Researcher: This site on a bacterial HPt domain-containing protein sets a cluster of carboxylates beside greasy helical surface. A binder has to cover the hydrocarbon without leaving charged groups stripped of water and short of partners. Ours is a nanobody.

The target sequence is: MNFKESAENLGLEEDEYLELIDLFVEVGKTDLDKLQSGIDDENAEEVAKAAHSLKGASGNLGLMEFFQIAKKIEEKGRNGQLEGTAEATRALKERLKAVAEFSRSA

The starting nanobody is: EVQLVESGGGLVQPGGSLRLSCAASGVTSDTYTMGWFRQAPGKGREFVATHRRILTIYRTNYADSVKGRFTISRDNAGNSVYLQMNSLRAEDTAVYYCLFEEINLGSYNGRYSYWGQGTQVTVSS

Modeller: Every structure and outcome here is a prediction, and none comes from a binding measurement. Numbering is sequential along each chain, with no antibody scheme. Each edit is made on the nanobody that is the running best, initially the starting design.

Researcher: What do Ile103Tyr and Arg111Asn do together in CDR3?

Modeller: Predicted binding is reduced, so neither is kept. Ile103 rests against target Leu12, which the tyrosine only grazes. Arg111 donates a hydrogen bond to the backbone of target Leu10, whereas the much shorter asparagine finds no lasting partner. Either loss could account for the result.

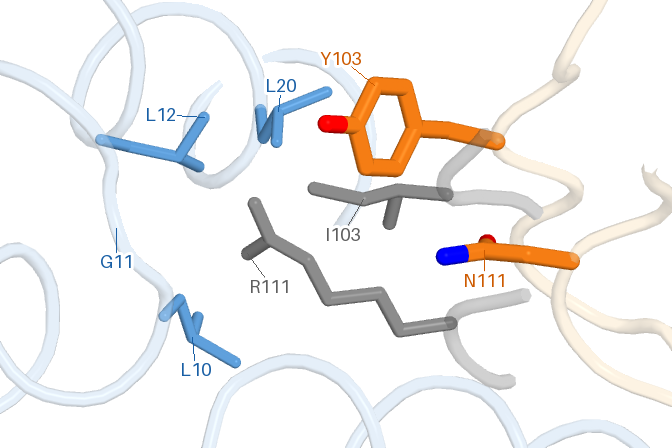
Ile103Tyr and Arg111Asn, with old side chains gray, new ones orange, and target Leu10, Gly11, Leu12 and Leu20 blue. Dashes in these pictures mark polar contacts in a single prediction; the description keeps to bonds found in a majority of the models.

Researcher: And Thr31Ser in CDR1, with Arg111Gly?

Modeller: Predicted binding is greatly reduced, and the starting design remains the running best. The variant cannot be placed reliably on the target, so only the old contacts offer clues. Thr31 lies against target Leu20, and serine lacks its methyl group. Glycine removes the side chain that reaches target Leu10 and may also loosen the loop. The two effects cannot be separated.

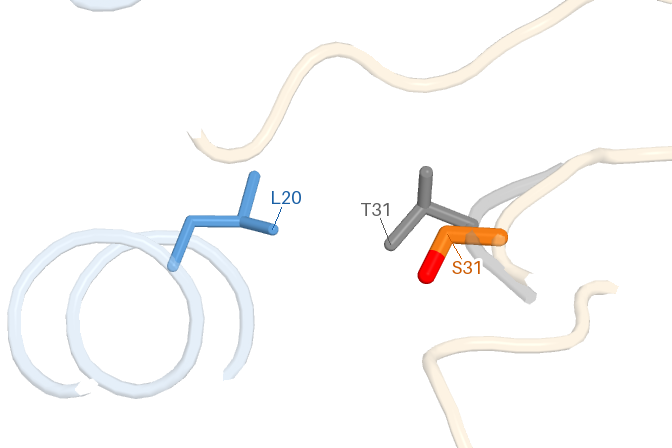
Thr31Ser beside target Leu20, with the variant laid onto the earlier design's pose.

Researcher: What about Gly106Phe and Gly110Pro, both in CDR3?

Modeller: Predicted binding is improved, and this becomes the running best. Gly106 only brushes target Gly56, while the phenyl ring settles against target Val27 and Ala57. Proline turns a glancing contact with target Asn60 into real packing. Backbone hydrogen bonds also appear from binder Leu105 and Ser107 to that asparagine, and from binder Thr56 to target Glu19, though binder Leu55 leaves target Leu23. The ring plausibly buries nonpolar surface while proline stiffens the loop, but the credit belongs to the pair.

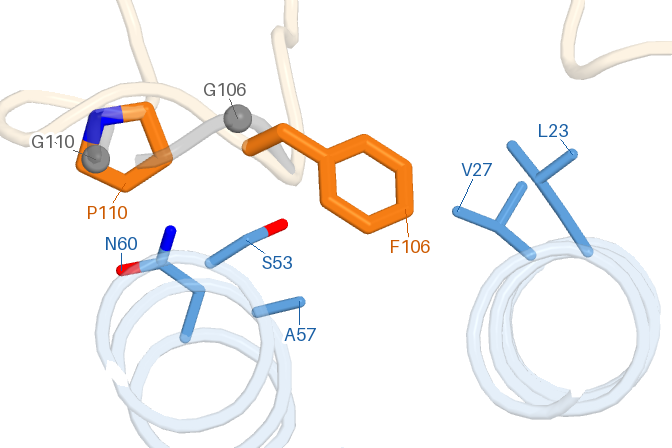
Gly106Phe and Gly110Pro with target Leu23, Val27, Ser53, Ala57 and Asn60.

Researcher: How does Ile103Phe fare on its own?

Modeller: It improves predicted binding and is carried forward. In the design it replaces, Ile103 makes only faint contact with target Leu12. Phenylalanine reaches target Leu10 and Leu20, and binder Leu55 regains target Leu23. The longer nonpolar side chain seems to span these leucines better. The earlier tyrosine comes with Arg111Asn and a different loop, so its hydroxyl cannot be singled out as the difference.

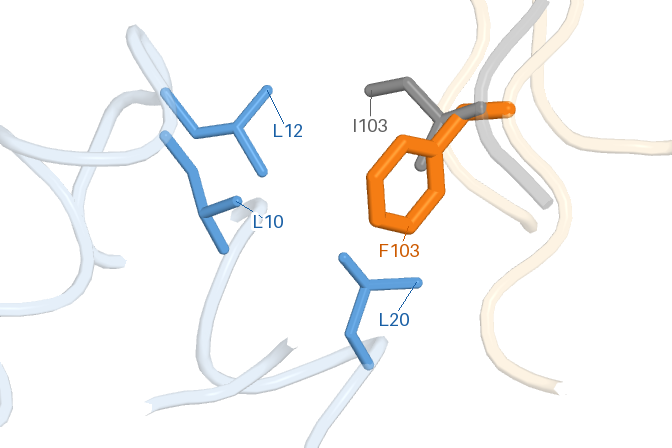
Ile103Phe among target Leu10, Leu12 and Leu20.

Researcher: What happens with Thr31Asn, Arg59His and Phe106Asp, one in each CDR?

Modeller: Predicted binding is sharply reduced, with no dependable pose, and the edits are dropped. In the running best, Thr31 hardly meets target Leu20, but Arg59 lies against target Glu13 and forms salt bridges with Asp15 and Glu16. Phe106 covers target Leu23, Phe24, Val27 and Ala57. A mostly neutral histidine would weaken the charge pairing, and aspartate would bring a charge to a greasy patch. Both are reasonable suspects.

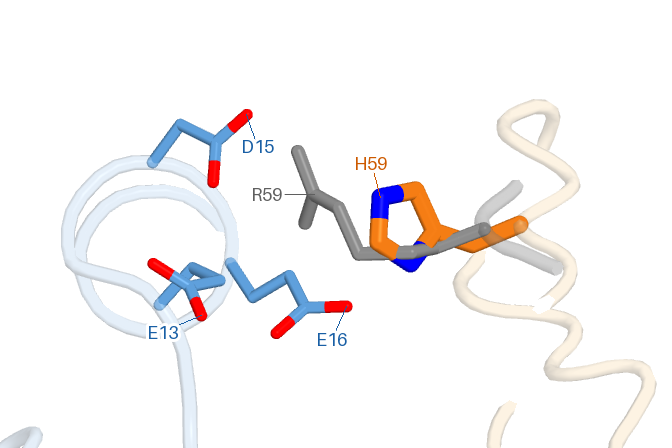
Arg59His near target Glu13, Asp15 and Glu16, with the variant superimposed on the earlier design's pose.

Researcher: And the single edit Thr56Tyr in CDR2?

Modeller: That alone greatly reduces predicted binding, so threonine stays. Thr56 sits against target Glu19 and hydrogen bonds to it through both backbone and side chain. The variant has no trustworthy placement. Tyrosine also has a hydroxyl, but holds it at the far end of a bulky ring, which probably cannot reproduce that close arrangement.

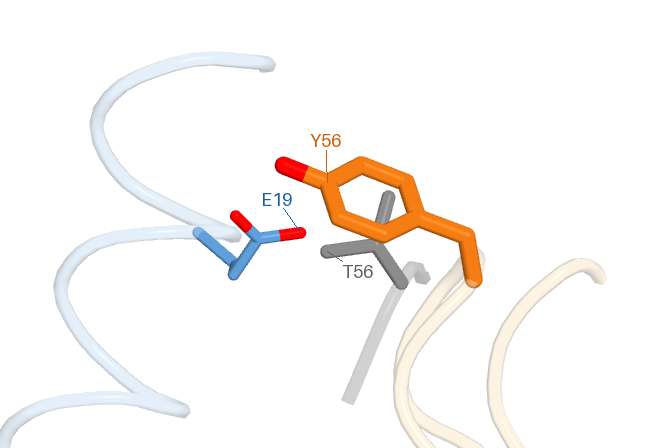
Thr56Tyr next to target Glu19, with the variant laid onto the earlier design's pose.

Researcher: What comes of Leu105Asn, Ser107Tyr and Pro110Ile in CDR3?

Modeller: Predicted binding is much reduced, and the running best stands. Leu105 nestles among target Phe24, Ala57 and Leu61, with a backbone hydrogen bond to target Asn60, whereas asparagine merely skims Asn60. Position 107 trades a light touch on target Asn60 for one on Ser53. Isoleucine loses proline's packing against Asn60, and binder Phe106 comes off target Val27. Together the edits appear to unseat the loop's hydrophobic face.

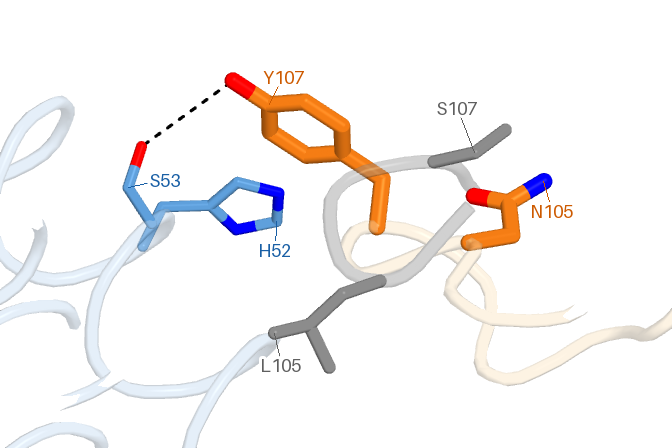
Leu105Asn and Ser107Tyr with target His52 and Ser53, the old binder laid onto the new pose.

Researcher: How about Leu55Glu, Ile57Leu and Arg59Ala in CDR2?

Modeller: They reduce predicted binding severely and are discarded. No reliable complex emerges. In the running best, Leu55 contacts target Glu19, Leu20 and Leu23, and Ile57 lies along target Asp15, Glu16 and Glu19. Adding a carboxylate while deleting arginine's positive charge probably suits this acidic helix poorly. The effect of the milder Ile57Leu is hidden by its companions.

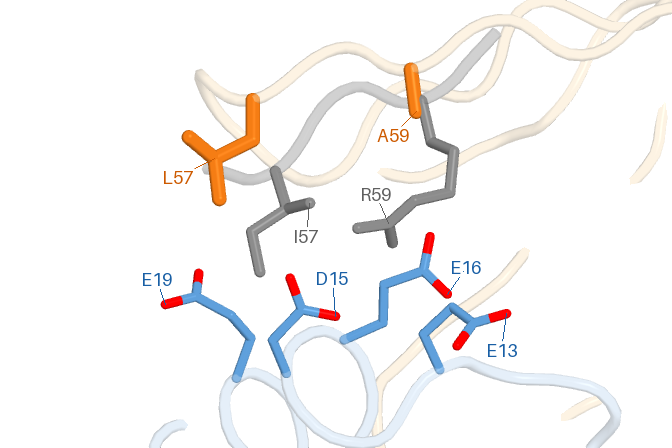
Ile57Leu and Arg59Ala by target Glu13, Asp15, Glu16 and Glu19, with the variant set onto the earlier design's pose.

Researcher: What do Thr56Arg, Ile57His and Asn104Thr give?

Modeller: A large reduction in predicted binding, so none is retained. Arg56 replaces threonine's hydrogen bonds to target Glu19 with a salt bridge. His57 hydrogen bonds to target Asp15 but gives up isoleucine's contact with Glu16. Thr104 makes a backbone hydrogen bond to target Asn60, which Asn104 scarcely touches, and binder Arg52 gains one to the backbone of target Gly11. Meanwhile binder Leu105 loses target Phe24, and binder Pro110 loses target Asn60. The new polar contacts may not repay the lost packing, though the contacts do not fully explain so large a drop.

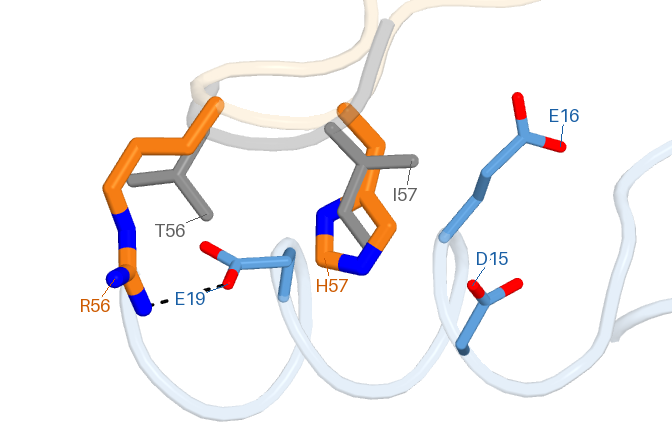
Ile57His and Thr56Arg facing target Asp15, Glu16 and Glu19.

Researcher: And Arg52Leu with Ile54Leu, in CDR2?

Modeller: Predicted binding is strongly reduced, leaving the pose uncertain and the running best as it is. Arg52 leans on target Leu12 and pairs with the charge of Glu16, while Ile54 fits against target Leu12, Glu16 and Leu20. Leucine at 52 cannot form that salt bridge, which is a likely cost, but the shifted branching at 54 may contribute too.

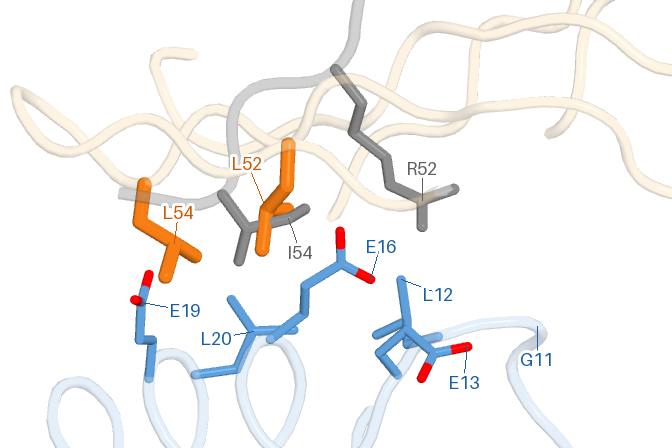
Ile54Leu and Arg52Leu with target residues including Leu12, Glu16, Glu19 and Leu20.

Researcher: What if Arg59His and Arg111Asn are combined?

Modeller: Predicted binding is reduced, and both arginines stay. His59 still lies against target Glu13, Asp15 and Glu16 and hydrogen bonds to Asp15, but the salt bridges are gone. Asn111 again loses the bond to the backbone of target Leu10. Nearby, binder Ile54 shifts from target Leu12 to Glu19, and binder Leu55 loses target Leu20. Arginine's charge and reach seem useful, although neither position is isolated here.

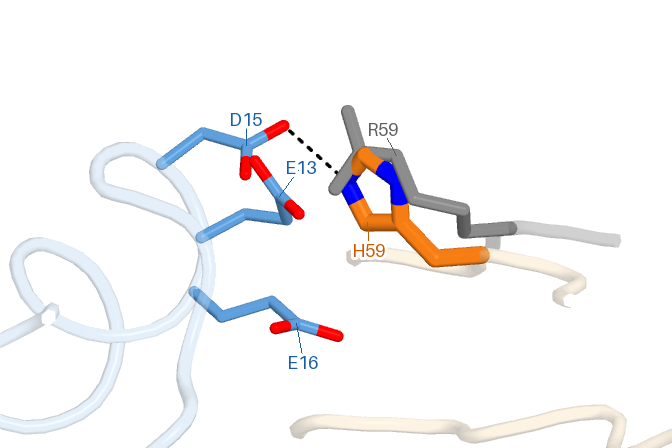
Arg59His against target Glu13, Asp15 and Glu16.

Researcher: How does the design with Leu55Phe, Leu105Lys and Phe106Leu do?

Modeller: Its predicted binding is greatly reduced, and it is set aside. With no credible pose, the reasons are inferred from the old contacts. Lysine would put a charge among target Phe24, Ala57 and Leu61, where shedding water is costly. Leucine at 106 offers less surface to the patch around target Val27, and a ring at 55 might crowd target Leu20 and Leu23.

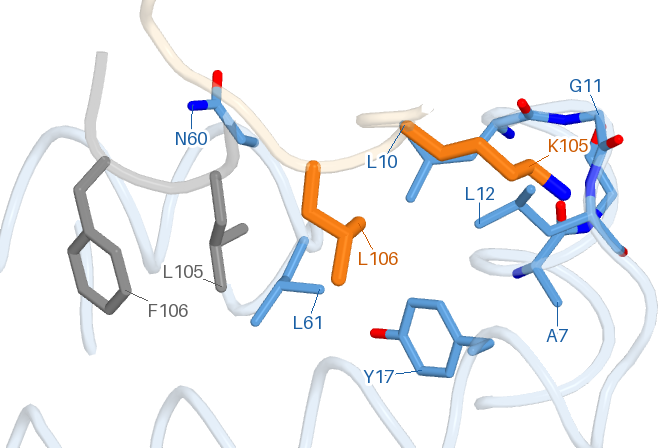
Leu105Lys and Phe106Leu, with the variant laid onto the earlier design's pose and target residues including Leu10, Leu12, Tyr17, Asn60 and Leu61.

Researcher: What does Tyr108Glu do in CDR3?

Modeller: Predicted binding is essentially unchanged, and the edit is not adopted. Tyr108 has no persistent contact with the target, while glutamate rests against target His52 without a salt bridge. This position appears peripheral, and an added contact there brings no clear benefit.

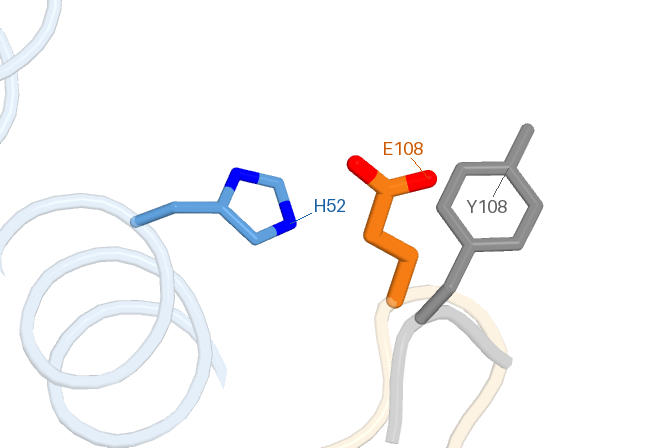
Tyr108Glu beside target His52.

Researcher: And Ser29Thr and Asp30Ser in CDR1, together with Ile54Val?

Modeller: Predicted binding is improved, and all three enter the running best. Positions 29 and 30 have no stable target contact before or after. Valine keeps isoleucine's packing against target Glu16 and Leu20 but loses Leu12, and binder Phe106 loses target Leu23. These contacts do not explain the gain. Removing a negative charge might help against an acidic site, but that is conjecture.

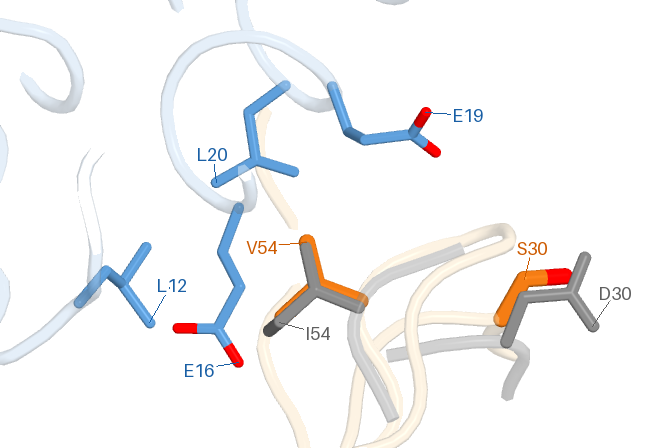
Ile54Val and Asp30Ser with target Leu12, Glu16, Glu19 and Leu20.

Researcher: What about Phe106Leu by itself?

Modeller: It reduces predicted binding, so phenylalanine remains. The ring spans target Phe24, Val27 and Ala57, whereas leucine holds only Val27. Since both side chains are hydrophobic, this single edit suggests that the breadth of the ring matters as well.

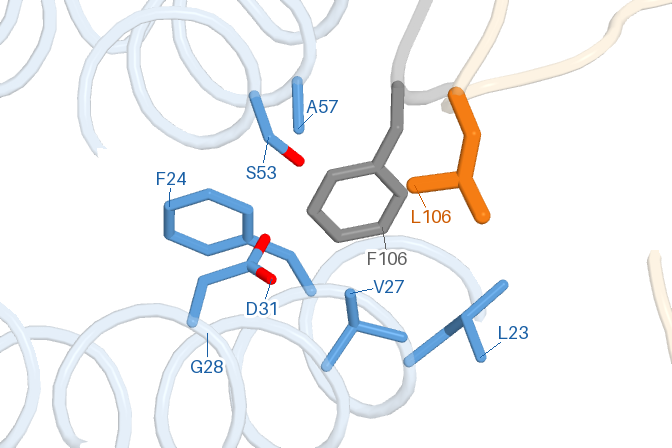
Phe106Leu with target residues including Leu23, Phe24, Val27 and Ala57.

Researcher: What follows from Val54Ala, Asn104Asp and Leu105Gly?

Modeller: Predicted binding is heavily reduced, no pose is convincing, and the edits are not kept. Alanine trims the side chain that meets target Glu16 and Leu20, and aspartate adds a charge where Asn104 just brushes target Asn60. Glycine removes the leucine lying among target Leu23, Phe24, Ala57 and Leu61. Lost hydrophobic burial is a plausible cause, though no one edit can be blamed.

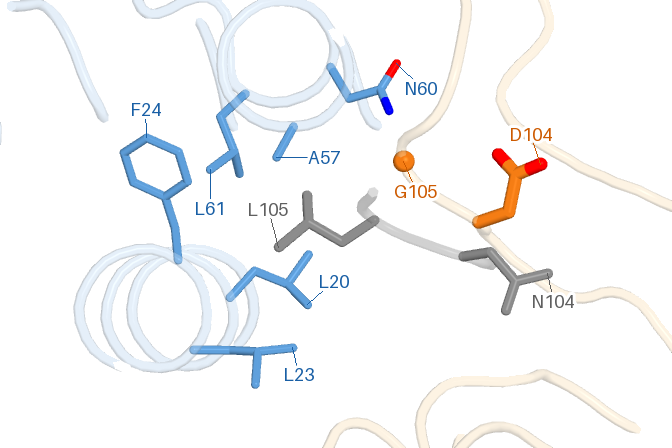
Leu105Gly and Asn104Asp near target Leu23, Phe24, Ala57, Asn60 and Leu61, with the variant laid onto the earlier design's pose.

Researcher: Which design is best overall?

Modeller: The one carrying Ser29Thr, Asp30Ser, Ile54Val, Ile103Phe, Gly106Phe and Gly110Pro. Its predicted binding is greatly improved over the start, and its interface is modelled with confidence.

Its sequence is: EVQLVESGGGLVQPGGSLRLSCAASGVTTSTYTMGWFRQAPGKGREFVATHRRVLTIYRTNYADSVKGRFTISRDNAGNSVYLQMNSLRAEDTAVYYCLFEEFNLFSYNPRYSYWGQGTQVTVSS

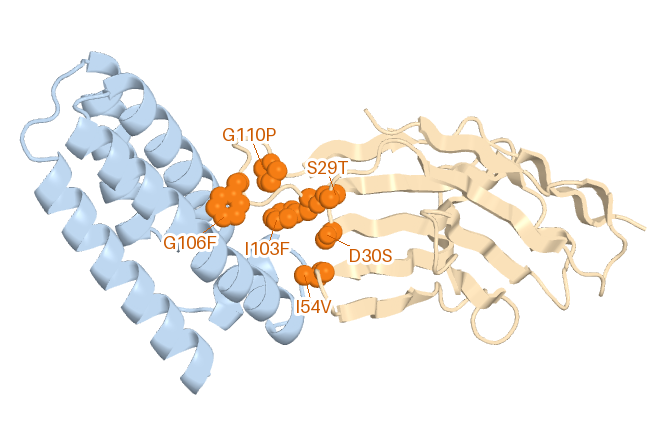
The whole final complex, with the target pale blue, the binder pale orange and side chains that differ from the start as orange spheres.

Researcher: So what does this target want from a binder?

Modeller: The predictions favor a CDR2 that meets the acidic stretch with positive charge: Arg52 at target Glu16, and Arg59 at target Asp15 and Glu16. Between them, aliphatic Val54, Leu55 and Ile57 lie along the helix, and the small Thr56 hydrogen bonds to target Glu19.

In CDR3 they favor substantial nonpolar side chains: Phe103 on target Leu10 and Leu20, Leu105 among target Leu23, Phe24, Ala57 and Leu61, and Phe106 across target Phe24, Val27 and Ala57. Binder Pro110 and the backbone at 105 and 107 engage target Asn60, while binder Arg111 reaches the backbone of target Leu10.

The clearest evidence comes from single edits, which favor phenylalanine at 103 and 106 and argue against a bulky ring at 56. The combined edits suggest, less directly, avoiding loss of the interface arginines, added negative charge facing the acidic helix, and polar, charged or tiny residues at 105 and 106.